Engineer: The target is dynein light chain from Anaeramoeba flamelloides.

Target sequence: MSNQKTPILFIEIEGNDMKNEMRRDAVEVAVQGLNNQKLTSELEVAKFIKKKFDSKYGETWVCVVGSEFGSVVTPMPGHYILFRVGNMSIQLFKLKK

Starting nanobody, numbered sequentially: QVQLQESGGGLVAAGGSLRLSCAASGNVPSINIMGWYRQAPGKERELVASIYRDGSTDYADSVKGRFTISRDNAKNTVYLAMASLKPEDTAVYYCAAIVITPLDDNDNIDAFVEYWGQGTQVTVSS

This is the structural model for those sequences.
């Protein structure tokens, strides 16, 4: 009997200057937010990710979640990632002081 | 492959308590997220609780304050302590594990894999 019933999804990193631990945290928190059935909108997922990162890495993080968007930002160095989980793009970065 | 085995289900009177366990076995990689889901007859499967690698947790509103998820990382085991049980908690409870694994040498692609247990029945009598 197989324990695996869900298709494998790919997570594609489209831009990143985070160190490995922070990158892994970003992906994991996004996956948890997208799997959480109480978070029923892209805005709620973005708030969840932002809150987790503000708590762990200090304020002030910005998170954008959506299927298609363009953006230009100038984040704090080492604190930027853009990735896709399935059809959902997540941009997460920390503002420069 | 990863196998998940639940235990601790059963019949309990309303107001009672149960503790579910879920052990991961087989070729176990580092599991990123573990959680409990439940499915009552005629309803969709719903998330009950999740526990994160950093120890943080999330709960469904319907169980918050009554259920507690915890994890023993050394044993790759997750627990669900259920208190103040109600008849509406009656369901098959499934353990789930989420593994996120890098697929390329440059860490540009990760795979997301979900593993599920077979489920354990919890029945709460009125």
């Amino acid at each position: 009997m197989s324990n695996q019933k869900t298709p494998i999804l790919f997570i594609e990193i489209e831009g990143n200057d985070m160190k490995n631990e922070m990158r892994r945290d970003a992906v994991e928190v996004a996956v948890q937010g997208l799997n959480n059935q109480k978070l029923t909108s892209e805005l709620e997922v973005a708030k969840f990710i932002k809150k987790k990162f503000d708590s762990k890495y200090g304020e002030t993080w910005v998170c954008v979640v959506g299927s298609e968007f363009g953006s230009v930002v100038t984040p704090m160095p080492g604190h930027y990632i853009l990735f896709r989980v399935g059809n959902m793009s997540i941009q997460l970065f920390k503002l420069k002081k | 492959q990863v196998q998940l085995q639940e235990s601790g289900g059963g019949l309990v009177a309303a107001g009672g308590s149960l503790r579910l366990s879920c052990a991961a076995s087989g070729n176990v990689p580092s599991i990123n997220i573990m959680g409990w889901y439940r499915q009552a007859p005629g309803k969709e499967r719903e998330l009950v609780a999740s526990i994160y690698r950093d120890g943080s947790t999330d709960y469904a509103d319907s169980v918050k304050g009554r259920f507690t998820i915890s994890r023993d990382n050394a044993k790759n085991t997750v627990y669900l302590a259920m208190a103040s049980l109600k008849p509406e908690d009656t369901a098959v409870y499934y353990c789930a594990a989420i593994v996120i694994t890098p697929l390329d040498d440059n860490d540009n692609i990760d795979a997301f894999v979900e593993y599920w247990g077979q489920g354990t029945q919890v029945t709460v009598s009125s």

Analyst: The structures are computed, so every effect on binding is a prediction rather than a measurement.

Engineer: The first design carries N108Y in CDR3, where the binder's Asn108 forms a backbone-to-backbone hydrogen bond with target Ile13. What happens?

Analyst: Predicted affinity decreases, and no reliable binding pose emerges. A backbone bond doesn't require asparagine, so the contacts leave this unexplained. The starting nanobody remains the reference.

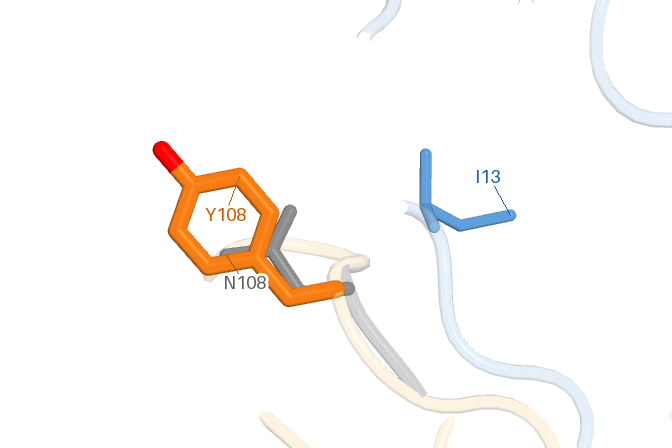
N108Y near target Ile13, with the old side chain gray, the new one orange and target residues blue. Here and below, any dashes link polar atoms that lie close in one sampled model; the description keeps to bonds found in a majority of the models.

Engineer: What about R53D in CDR2? Arg53 forms salt bridges with target Asp25 and Glu28, and also rests against the latter.

Analyst: It is predicted to bind more weakly than the reference, with no dependable pose. Aspartate facing two acidic residues is probably repelled.

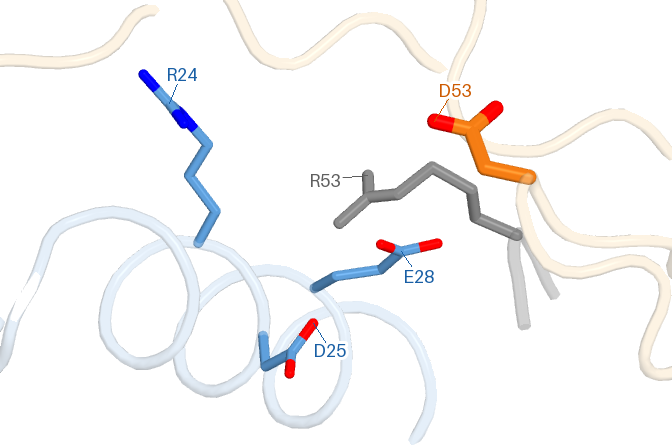
R53D beside target Arg24, Asp25 and Glu28.

Engineer: In CDR1, Ile33 lies against target Glu28 and Gln32. How does I33V fare?

Analyst: The predicted effect is negative, and the binder's placement becomes uncertain. Valine is one carbon smaller and may fill the space against this helix less well.

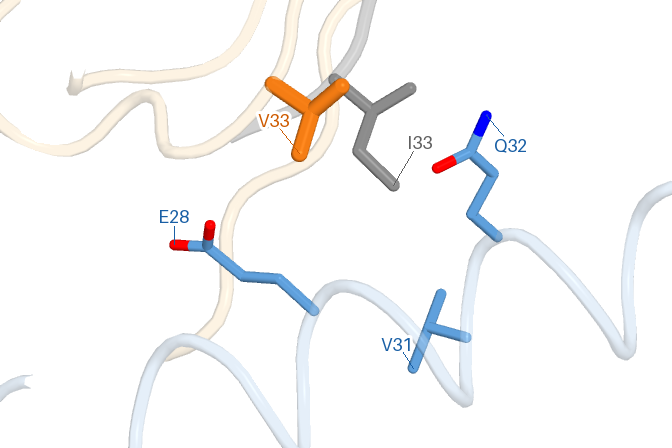
I33V with target Glu28, Val31 and Gln32.

Engineer: Ala111 in CDR3 only grazes target Ile8 and Leu9. What does A111L do?

Analyst: Predicted affinity decreases, again without a trustworthy pose. Leucine may be too bulky where CDR3 runs alongside the target.

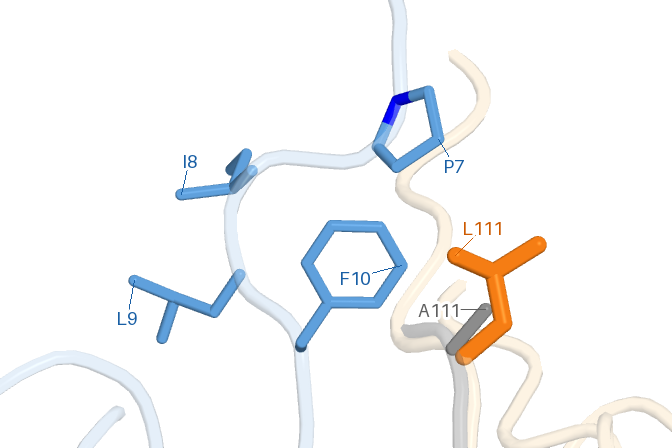
A111L alongside target Pro7, Ile8, Leu9 and Phe10.

Engineer: Suppose R53Y and N108Y come together, replacing the arginine that pairs with target Asp25 and Glu28 and the asparagine whose backbone bonds to target Ile13.

Analyst: That design is predicted to bind more weakly and has no convincing pose. N108Y is already unfavorable alone, so this says little about Tyr53.

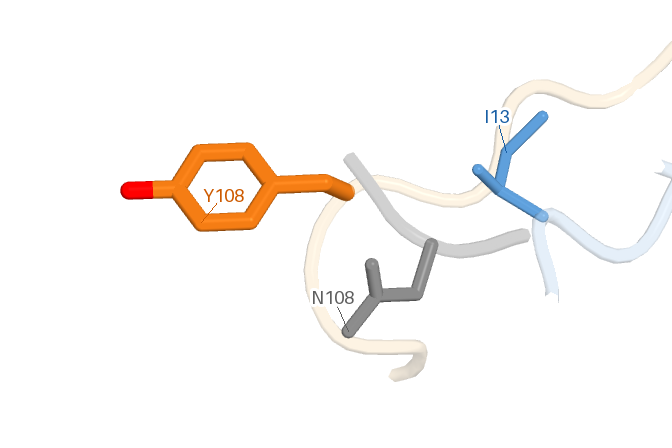
N108Y near target Ile13, with the variant laid onto the earlier design's pose.

Engineer: And S50K with Y52L in CDR2? Ser50 just brushes target Gln32, while Tyr52 leans on target Val29, Gln32 and Lys52.

Analyst: Their predicted effect is negative, and the pose is unresolved. A long, charged lysine might crowd the helix, but the two swaps can't be separated.

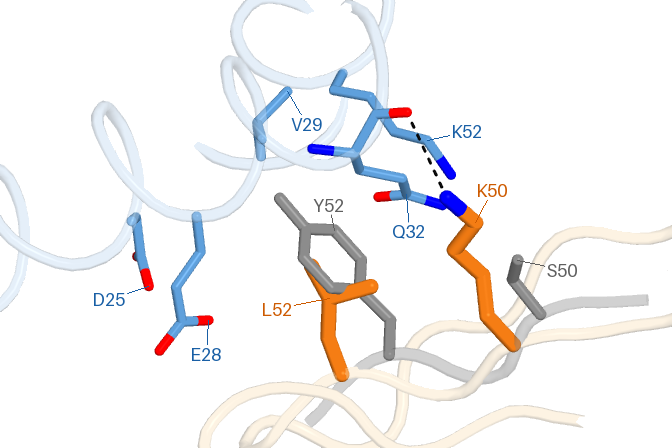
S50K and Y52L with target Asp25, Glu28, Val29, Gln32 and Lys52.

Engineer: R53K keeps the positive charge facing target Asp25 and Glu28. Does the difference matter?

Analyst: Predicted affinity is about the same. Lys53 bridges only to Glu28. Elsewhere, binder Ile33 and Ile100 gain contacts with target Asn35 and Ile11, while Ile109 and Gln118 lose theirs. These may balance out, and the reference is unchanged.

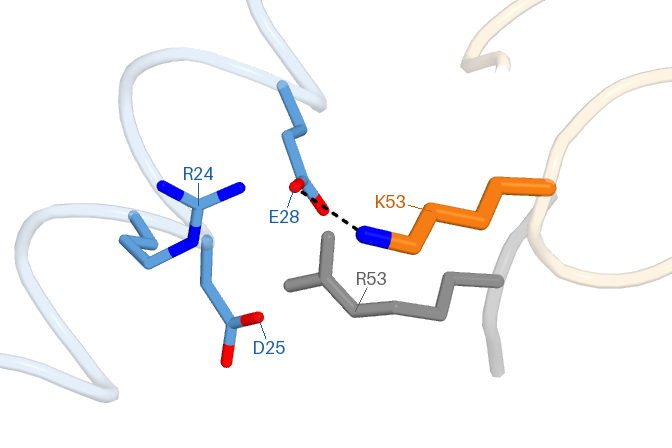
R53K beside target Arg24, Asp25 and Glu28.

Engineer: Phe112 in CDR3 shares a backbone bond with target Leu9 and nestles against Leu9, Ile11 and Val31. What follows from F112L?

Analyst: Predicted affinity increases greatly, making this the new reference. Leu112 bonds to the backbone of both target Ile8 and Leu9, and packs against those two and Val31. Binder Ala111 now reaches target Phe10, and binder Ile33 and Tyr52 reach target Asn35, though Ile109, Val113 and Glu114 each lose a contact. A smaller, flexible hydrophobic side chain probably lets CDR3 settle better along the target's strand.

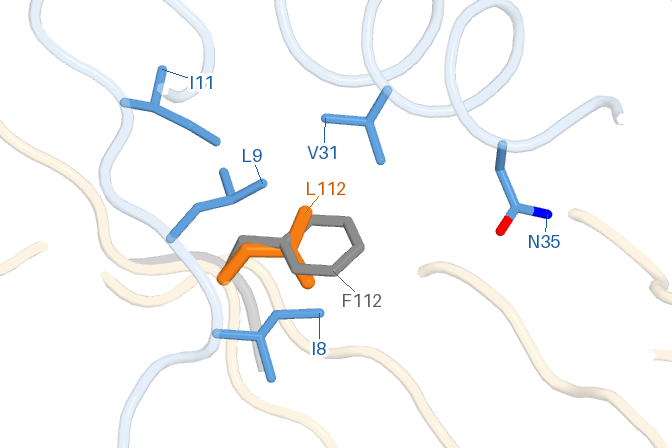
F112L among target Ile8, Leu9, Ile11, Val31 and Asn35.

Engineer: On that reference, Tyr52 touches target Gln32 and hydrogen-bonds to Asn35, and Arg53 pairs with target Glu28. How about Y52T with R53S?

Analyst: This design is predicted to bind far more tightly and becomes the reference. The pose shifts: Thr52 sits against target Glu28 and Gln32, and Ser53 hydrogen-bonds to Glu28 through both backbone and side chain. Binder Ile33 trades target Asn35 for Glu28, Val31 and Gln32. Shorter side chains may let the loops approach the helix more closely. Neither swap can take the credit alone, but a positive charge at 53 appears dispensable.

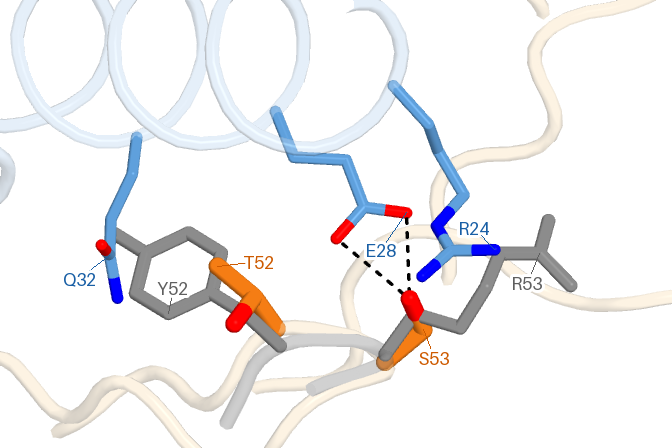
Y52T and R53S near target Arg24, Glu28 and Gln32, with the old binder laid onto the new pose.

Engineer: Next is I33T with D110V. Ile33 covers target Glu28, Val31 and Gln32, and Asp110 in CDR3 has a backbone bond to target Ile11.

Analyst: The predicted effect is strongly negative, with no credible pose. Threonine could weaken the hydrophobic contact with the helix, which would fit the I33V result, though Val110 may contribute too.

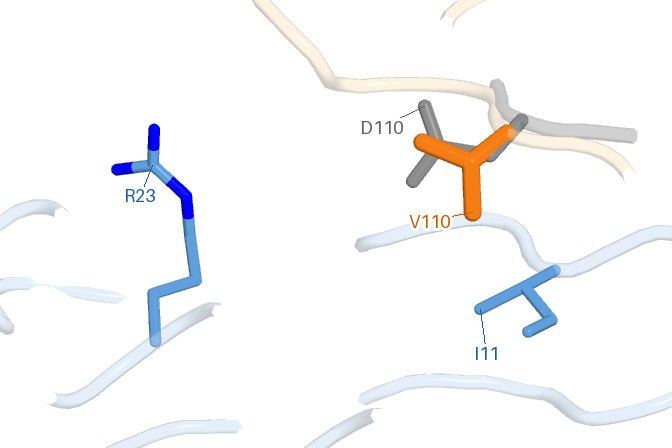
D110V near target Ile11 and Arg23.

Engineer: Thr101 in CDR3 has no lasting contact with the target. What does T101I bring?

Analyst: The predicted effect is neutral, probably because Ile101 doesn't engage the target either. Binder Thr52 and Ser56 each lose a contact with target Gln32, and the reference stays.

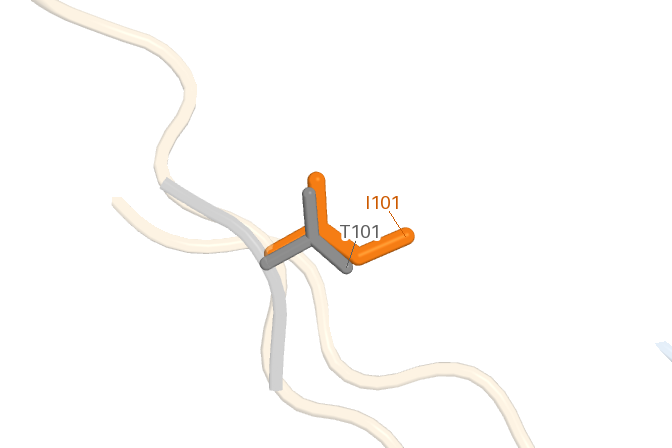
T101I, with no target residue close enough to draw.

Engineer: What of S50D with D110P? Ser50 now hydrogen-bonds to target Gln32, and Asp110 has its backbone bond to target Ile11.

Analyst: Predicted affinity decreases sharply. Asp50 makes no stable contact, whereas Pro110 keeps a backbone bond to Ile11 and packs against it. Binder Ser56, Leu103 and Asp107 lose interactions with target Gln32, Phe10 and Arg23, respectively. Disrupted bonding around Gln32 or a loop distorted by proline could be responsible.

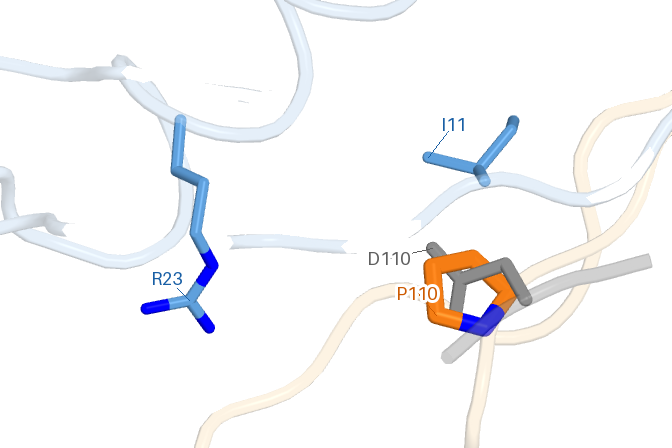
D110P near target Ile11 and Arg23.

Engineer: Consider T52N with D110L. Thr52 rests on target Glu28 and Gln32, and Asp110 again offers only its backbone to target Ile11.

Analyst: Predicted affinity hardly moves, so neither swap is kept. Asn52 still touches Glu28 and hydrogen-bonds to Gln32, while binder Ser56 loses a bond to that glutamine. Leu110 keeps the backbone bond and adds packing with target Ile11 and Val27. Gains and losses may cancel.

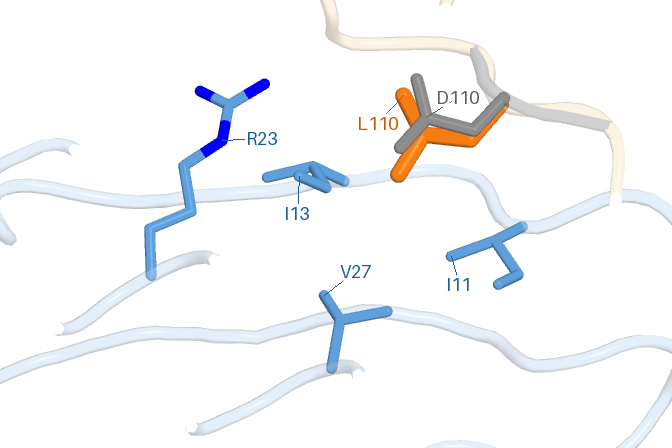
D110L among target Ile11, Ile13, Arg23 and Val27.

Engineer: And D110L, at that same backbone contact, paired with D54S? Asp54 in CDR2 forms a salt bridge with target Lys56 but sits near the acidic Asp25 and Glu28.

Analyst: The predicted effect is positive, and both swaps enter the reference. Ser54 hydrogen-bonds to target Asp25, while Leu110 retains the backbone bond and packs against target Ile11. Relieving repulsion plausibly outweighs the lost salt bridge, and leucine suits its hydrophobic neighbor, but neither swap is tested alone.

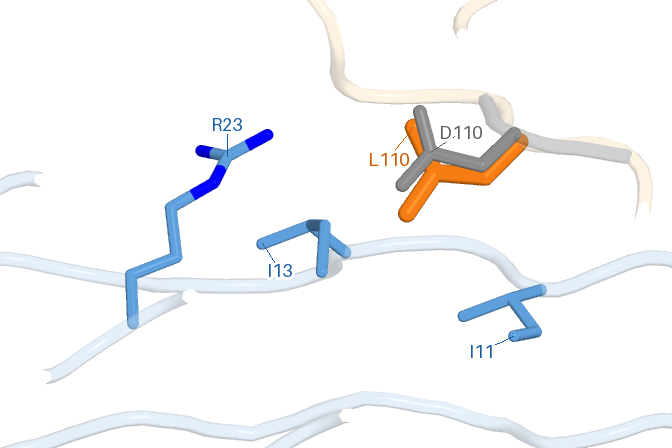
D110L among target Ile11, Ile13 and Arg23.

Engineer: How does T52M with I100V compare? Thr52 contacts target Glu28 and Gln32, and Ile100 in CDR3 contacts target Ile11.

Analyst: It is predicted to bind more weakly. Met52 adds a contact with target Val29, and Val100 still touches Ile11, but binder Ser54 and Ser56 lose hydrogen bonds to target Asp25 and Gln32. Methionine may nudge CDR2 out of place, though the smaller valine could also matter.

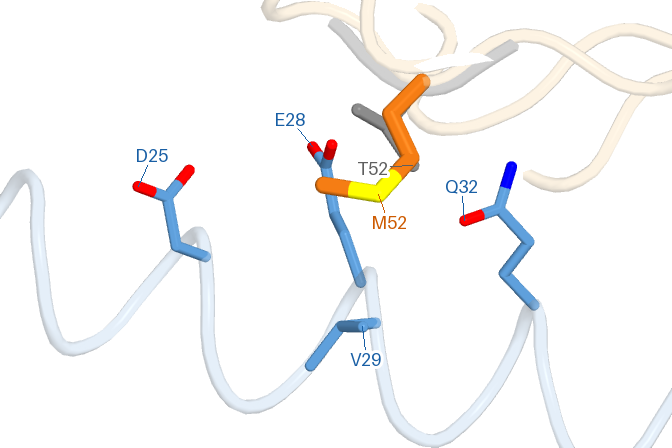
T52M with target Asp25, Glu28, Val29 and Gln32.

Engineer: Ser56 in CDR2 bonds to target Gln32 through its backbone, and to Gln32 and Lys52 through its side chain. What about S56G?

Analyst: Predicted affinity is essentially unchanged, and the reference stands. Gly56 keeps only the backbone bond, and binder Thr52 loses contact with Gln32. The serine hydroxyl seems to add little.

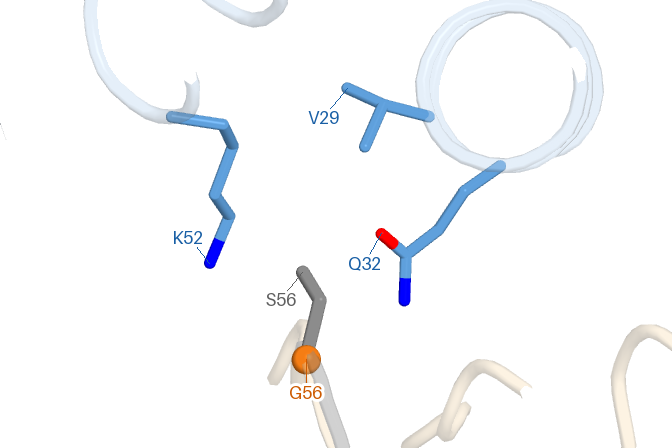
S56G near target Val29, Gln32 and Lys52.

Engineer: Which design is best overall?

Analyst: The one carrying Y52T, R53S, D54S, D110L and F112L. It has a confidently modeled interface and is predicted to bind far more tightly than the starting nanobody.

Final sequence: QVQLQESGGGLVAAGGSLRLSCAASGNVPSINIMGWYRQAPGKERELVASITSSGSTDYADSVKGRFTISRDNAKNTVYLAMASLKPEDTAVYYCAAIVITPLDDNDNILALVEYWGQGTQVTVSS

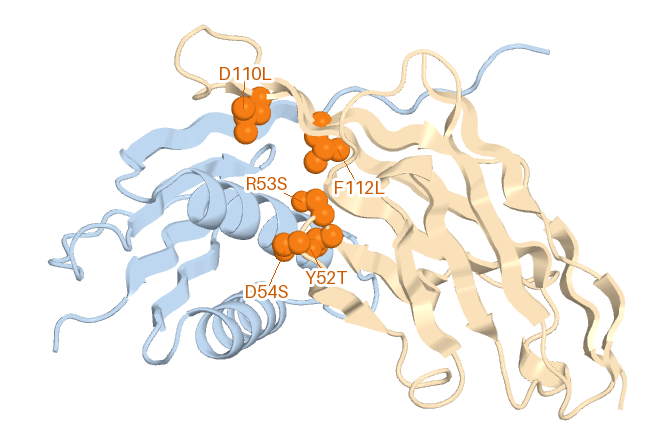
The final complex, with the target pale blue, the binder pale orange and side chains that differ from the start as orange spheres.

Engineer: So what does this target want from a binder?

Analyst: The predictions favor a grip on two surfaces. Along the target's strand, binder positions 108, 110 and 112 pair through their backbones with Ile13, Ile11 and Leu9. Leucine at 112, which also reaches target Val31, is the clearest single gain. Leucine suits 110 too, while binder Ile100 and Leu103 cover target Ile11 and Phe10.

On the target's helix, the predictions favor isoleucine at binder position 33 and small, uncharged polar residues at 50, 52, 53 and 54, facing target Asp25, Glu28 and Gln32. Much of that CDR2 evidence comes from paired swaps. Positions 56 and 101 tolerate the changes tried.

They disfavor acidic side chains near target Asp25 and Glu28, shrinking binder Ile33, tyrosine at 108 and leucine at 111. Charged residues at 50, methionine at 52 and valine or proline at 110 also warrant caution, though each appears only alongside another swap.